# Designing a nanobody against a MoaD/ThiS family protein

The target is a MoaD/ThiS family protein from Brevundimonas.

Target sequence: MPKVVMLAELAAIAGWREQNYDVDTLVDLRAQLAKDNPALGERLSASRVRVIVNDVLVHGDQGLNLEDEVAFITPVSGG

Starting nanobody, numbered sequentially along the chain: QVQLVESGGGVVQTGDSLMLSCTVSGHDISTSDMGWFRQTPRKQREFVAAINSGGDRKIYGNSVKGRFTVSRDNAKNMVYLRMNSLKPEDTAVYFCAVATEGGLINVGAGDFDYWGQGTQVTVSS

Backbone model:
Amino acid sequence: MPKVVMLAELAAIAGWREQNYDVDTLVDLRAQLAKDNPALGERLSASRVRVIVNDVLVHGDQGLNLEDEVAFITPVSGG
Amino acid sequence: QVQLVESGGGVVQTGDSLMLSCTVSGHDISTSDMGWFRQTPRKQREFVAAINSGGDRKIYGNSVKGRFTVSRDNAKNMVYLRMNSLKPEDTAVYFCAVATEGGLINVGAGDFDYWGQGTQVTVSS
């Protein structure tokens, strides 16, 4: 199962930092996260949230493998 | 005044390696995220690589993962991009960028505050 990592404020909204999900694609992952926690799902749909799969910036849907790490990050505001 | 100057570009052949350097003046990069972007004549700026202030997170664009490596030397106020197994598709102007406040990793072009003027990399077949 892919390991999902939530960074910074996203972890606070999710209530966890790392969790495994039994899903086959990023679209399915997003749907499951939103079903489990609607507030998280809404926050993850914001245009500034980025998805990183195995240290690669991802722009769309893709398949997920058993050993994949999926990280959701939000940009740091500059001072 | 913050300035970034890229160097190390040039004309190389398919399969070659090249190392780009970015020298930053006017700002201490030790607390900053650094990024590399590239732009082709079609004016599409593409994310290449980013490295957070601590150096422990490195993110790559899909087209360069496994071939390019980003690194930093905070003592010299420099960031590097090692490019291996170069392809004609890697031909572009490469830009270094700094997000002055880092800690988490920044990967979007709009997240970076200062940019260099770029260095041309041309990969011939």

Every structure and binding effect described here is a computational prediction, not a measurement.

## CDR3 and the target's arginines

When G102V/L104V/V107I is applied, binding is predicted to weaken. In the starting binder, G102 grazes target V76, L104 rests on target A8, and V107 lies against target R50 and L57. The candidate has no reliable pose, so the effect of each substitution is unclear, and the starting design remains the current lead.

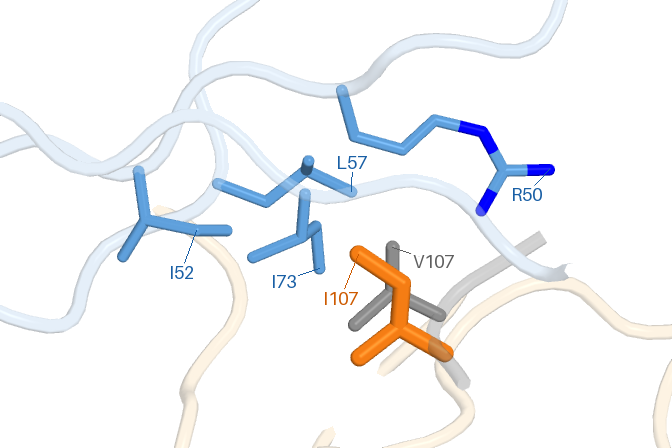
V107I beside target R50, I52, L57 and I73, with the old side chain in gray, the new in orange and the target in blue. Dashes in these pictures mark polar contacts in a single prediction; a bond that most other predictions lack is treated as absent in the text.

With G108D/G110E in place, predicted binding is stronger than for the current lead. Neither glycine offered the target much. Now binder D108 forms salt bridges with target R48 and R50, and binder E110 lies along R48 and pairs with its charge. Binder D111 loses its contacts with target R50 and P75, but the added carboxylates probably more than compensate on this basic patch. Both substitutions are carried forward.

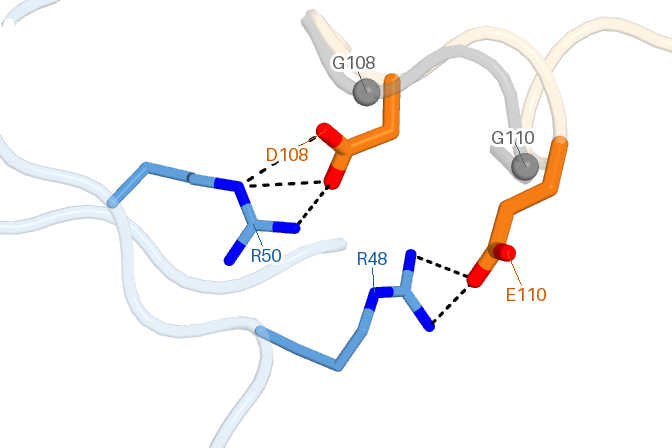
G108D/G110E with target R48 and R50.

R57L/N106F/D108T on the binder sends predicted binding sharply down. Binder R57 and N106 had only glancing contacts, whereas D108 bridged the target's arginines. Threonine cannot supply that charge, a plausible cost, although the candidate yields no dependable pose to confirm it.

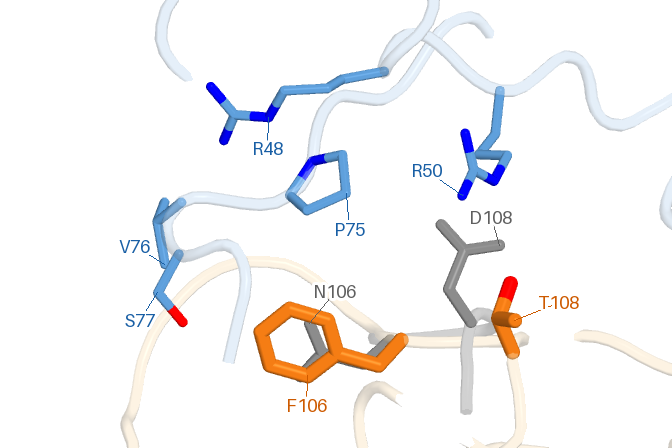
N106F/D108T near target R48, R50, P75, V76 and S77.

Variant V107R/D108K is predicted to lower affinity greatly. It replaces a valine packed against target R50 and L57, and the neighboring aspartate, with positive side chains. No convincing pose emerges; repulsion from target R48 and R50 is a likely reason.

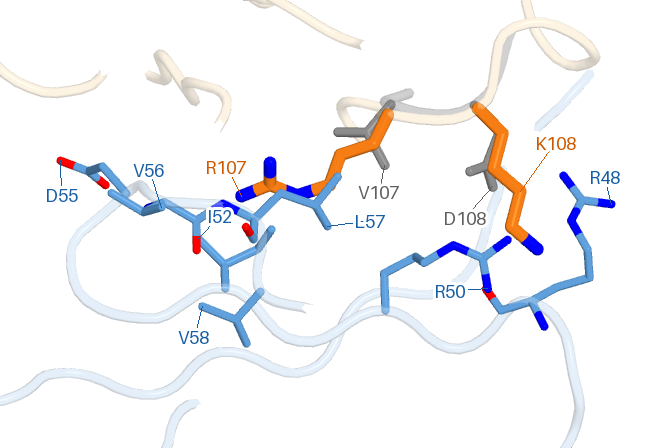
V107R/D108K laid onto the earlier pose, near target R48, R50, I52 and L57.

## CDR2 and the flanks of CDR3

When I59H is applied, binding is expected to weaken greatly. The binder's I59, in CDR2, sits on target I52 and L57, and this substitution alone leaves the complex without a trustworthy pose. The hydrophobic patch apparently suits a branched aliphatic side chain much better than a polar ring.

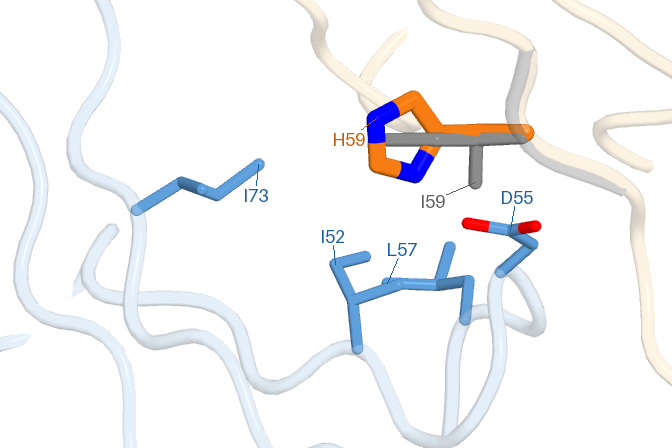
I59H laid onto the earlier pose, beside target I52, D55, L57 and I73.

With I59W/E101Y in place, predicted binding is far weaker than for the current lead. Binder E101 only brushed the target's tail at V76, G78 and G79, so disruption of the I59 packing is the likelier cause. Tryptophan may be too bulky there, but the pose is uncertain and the substitutions come together.

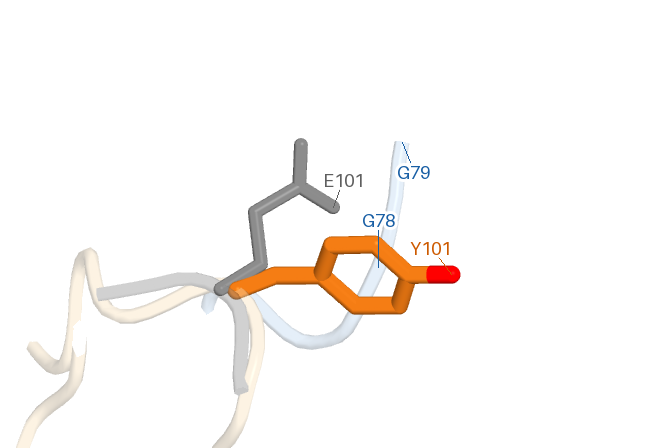
E101Y laid onto the earlier pose, near target G78 and G79.

R57F/K58R/E101Q on the binder leaves predicted binding about level. Binder F57 packs against target L7, which the arginine only skimmed, while positions 58 and 101 stay marginal, near target D55 and V76 respectively. The extra packing brings no net gain, and the current lead stands.

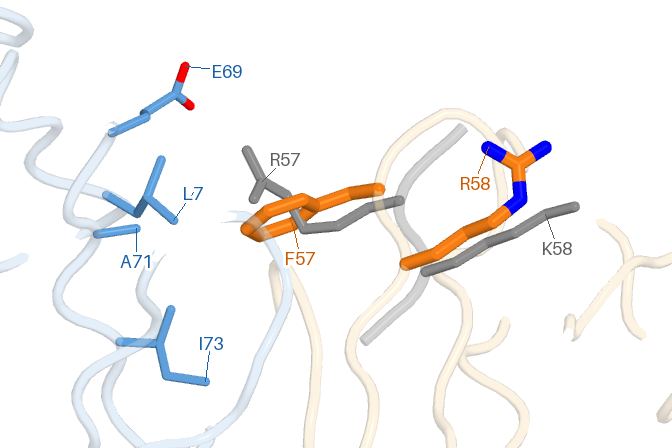
R57F/K58R with target L7, E69, A71 and I73.

Variant N106G is predicted to preserve affinity. The asparagine's faint contacts with target P75, V76 and S77 disappear, suggesting that they contribute little. Elsewhere, binder R57 gains salt bridges with target D55 and E69, while binder I59 slips off target L57. The substitution is not kept.

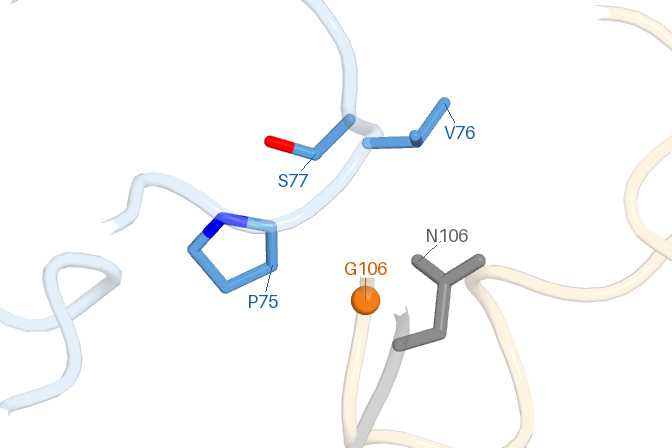
N106G beside target P75, V76 and S77.

When R57Q is applied, the interaction is predicted to weaken. Arginine and glutamine both just graze target L7, so the contacts do not explain the loss. Arginine may offer attraction to nearby target acids, and the earlier phenylalanine may make up for that through packing, while glutamine does neither.

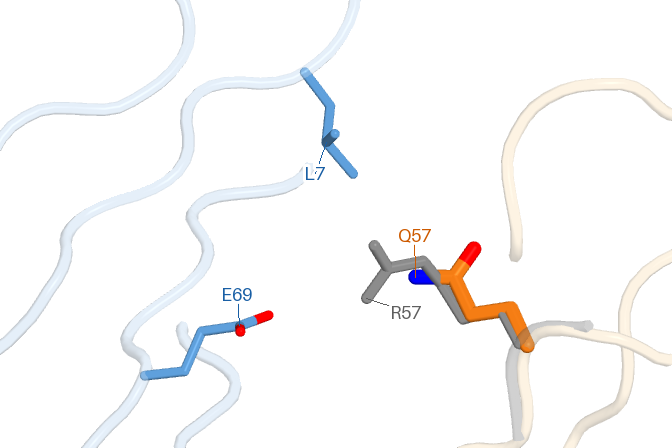
R57Q near target L7 and E69.

## CDR3 around target A8 and P75

With E101G/L104W/V107L in place, predicted binding is about the same as for the current lead. Binder position 104 trades leucine's contacts with target A8 and V76 for tryptophan's with L7, I52 and I73. Binder L107 keeps target L57 and reaches I52 and I73 but gives up R50, while G101 remains peripheral. The hydrophobic surface seems to accept this different packing without rewarding it, and nothing is carried forward.

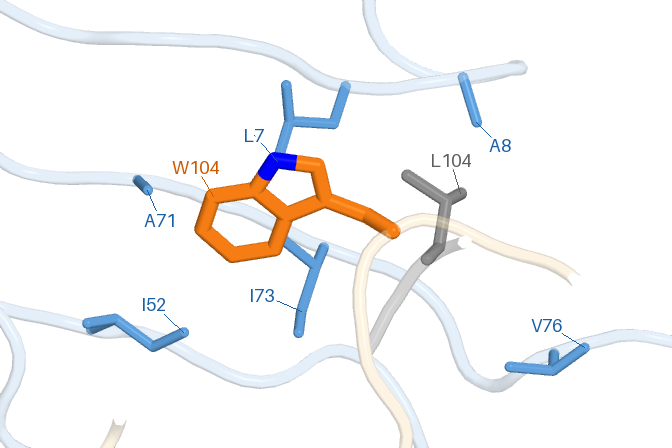
L104W among target L7, A8, I52, A71, I73 and V76.

R57M/I105R/D108E on the binder brings predicted binding far down, with no credible pose. Binder R57 had lightly touched target L7, and binder I105 target I73. Glutamate keeps the charge of D108 but lengthens its reach, and R105 adds a positive charge by a hydrophobic residue. Either could disturb the loop, as could losing R57.

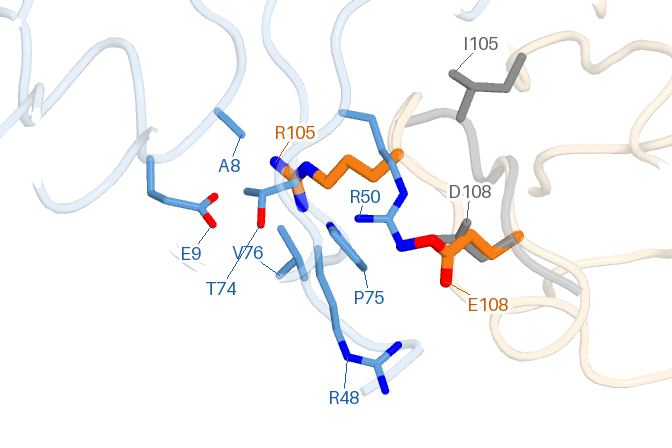
I105R/D108E near target A8, E9, R48, R50 and P75.

Variant L104E is predicted to enhance affinity. Leucine only packed on target A8 and V76. Glutamate lies against L7 and A8, hydrogen-bonds to the A8 backbone and forms a salt bridge with target R17, so a polar tip appears useful here. Binder R57 also settles on target L7 and pairs with E69, though it comes close to the like charge of R17. This candidate becomes the current lead.

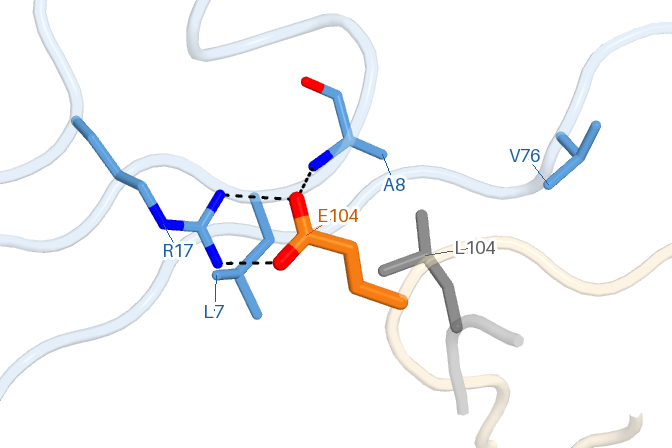
L104E with target L7, A8, R17 and V76.

When G102Q/E104Q/N106V is applied, binding is predicted to strengthen greatly. Binder Q104 retains the packing and backbone hydrogen bond at target A8 but loses L7 and the R17 salt bridge, which suggests that the charge is dispensable. Binder V106 packs on target P75, where asparagine had no lasting contact, and Q102 merely skims target V76. Binder R57 also escapes its unfavorable approach to R17. The credit cannot be divided among the substitutions, and all three are carried forward.

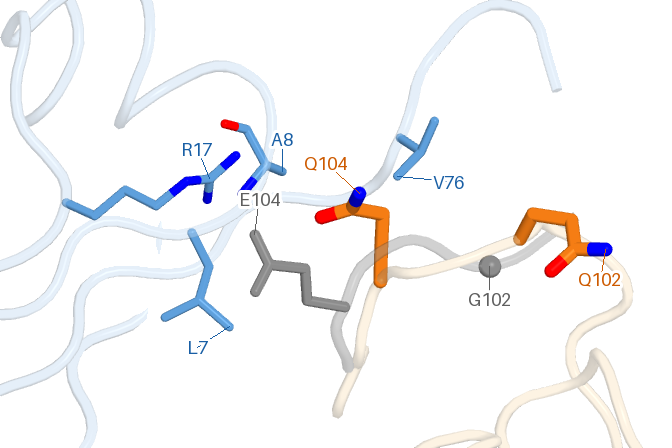
E104Q/G102Q with target L7, A8, R17 and V76.

## Across CDR2 and CDR3

With R57F/K58Y/Q104Y in place, predicted binding is weaker than for the current lead. Binder F57 keeps target L7 but cannot pair with E69, and binder Y104 keeps target A8 but loses its backbone hydrogen bond. New packing of binder Y58 on target D55 apparently does not repay these polar losses.

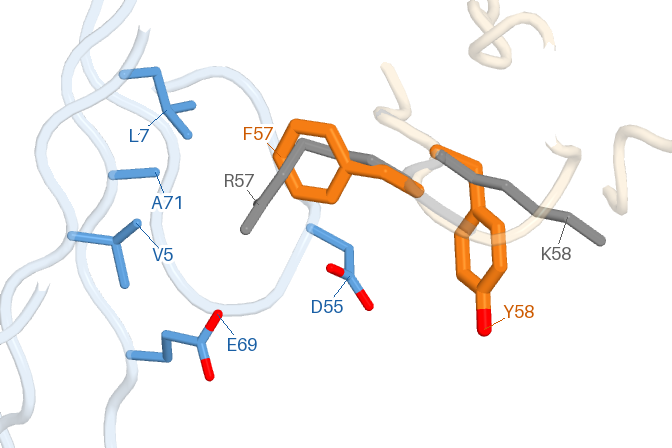
R57F/K58Y near target V5, L7, D55, E69 and A71.

E101Y/E110I on the binder takes predicted binding down. Binder Y101 packs on target V76 more fully than glutamate did, but binder I110 hardly reaches target R48. The lost salt bridge probably outweighs the added packing.

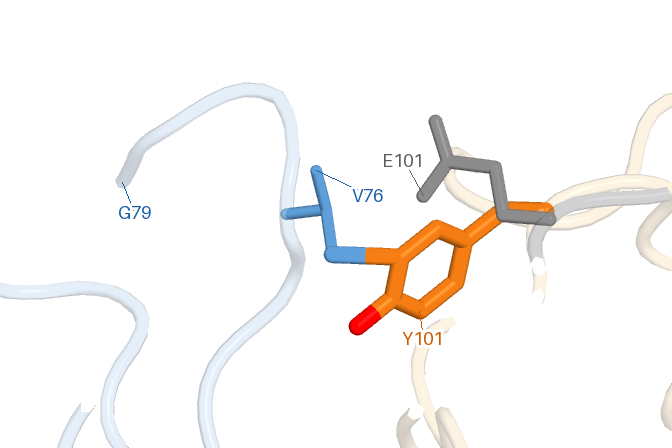
E101Y beside target V76 and G79.

Variant E101G/Q104E is predicted to lower affinity sharply. Binder E104 keeps the hydrogen bond to target A8 and regains L7 and R17, while position 101 stays marginal. Binder V106 and D111, however, both lose target P75, despite new contacts at target D55. Since glutamate at 104 helped earlier and E101G appeared in a neutral candidate, the cost may depend on how the surrounding loop sits.

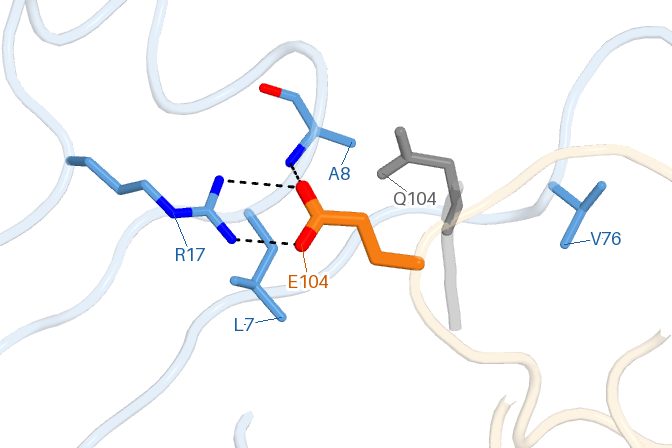
Q104E with target L7, A8, R17 and V76.

When Q104I/V106Y/D111Y is applied, binding is expected to weaken greatly. Binder I104 packs on target L7 and A8 without a hydrogen bond, and both tyrosines keep contact with target P75. Target R48 loses its salt bridges to binder positions 111 and 108, along with the packing of E110. Hydrophobic contact seems a poor exchange for this polar network.

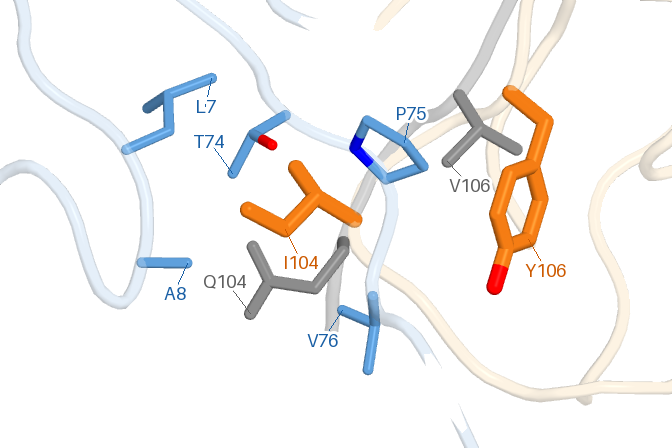
Q104I/V106Y near target L7, A8, T74, P75 and V76.

With I59Q/Q104I/V107H in place, predicted binding is far weaker than for the current lead. Polar side chains replace binder I59 and V107, which together covered target R50, I52, L57 and I73, while isoleucine cannot make the side-chain hydrogen bond of Q104. No reliable pose remains, and any of these mismatches could contribute.

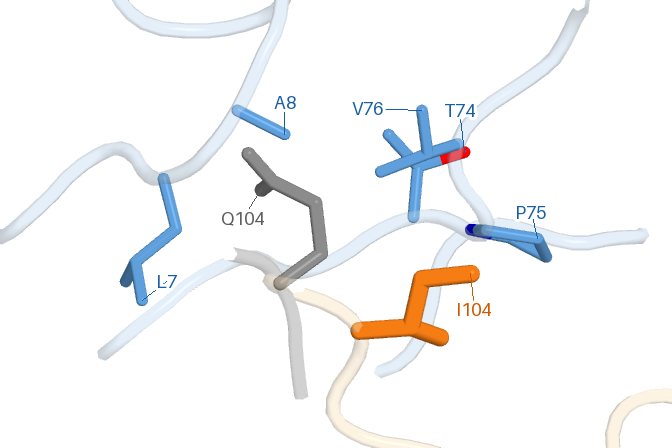
Q104I laid onto the earlier pose, near target L7, A8, P75 and V76.

## What the target wants from a binder

The best design carries G102Q/L104Q/N106V/G108D/G110E. It has a confidently modelled interface and is predicted to bind far better than the starting nanobody.

Final sequence: QVQLVESGGGVVQTGDSLMLSCTVSGHDISTSDMGWFRQTPRKQREFVAAINSGGDRKIYGNSVKGRFTVSRDNAKNMVYLRMNSLKPEDTAVYFCAVATEQGQIVVDAEDFDYWGQGTQVTVSS

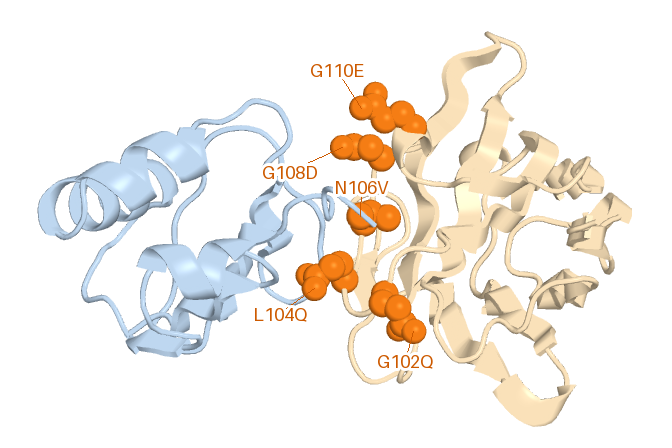
The final complex, with the target in pale blue, the binder in pale orange and side chains that differ from the start as orange spheres.

The predictions favor a compact hydrophobic center, with binder I59 and V107 covering target I52, L57 and I73. Beside it, the framework's Y60 makes backbone hydrogen bonds with target D55 and L57, supported by F47, N62 and K65; these binder positions are untested.

Around that center, they favor acidic binder residues D108, E110 and D111 facing target R48 and R50. Binder position 104 does best with a polar side chain that hydrogen-bonds to the target's A8 backbone, glutamine in the final loop. Binder V106 supplies modest packing on target P75, and binder R57 both touches target L7 and pairs with E69.

They disfavor polar or bulky replacements for binder I59, positive charge facing the target's arginines, and hydrophobic substitutions that sacrifice a salt bridge or hydrogen bond. Much of this evidence comes from combined substitutions, so it supports the overall pattern more firmly than any single residue choice.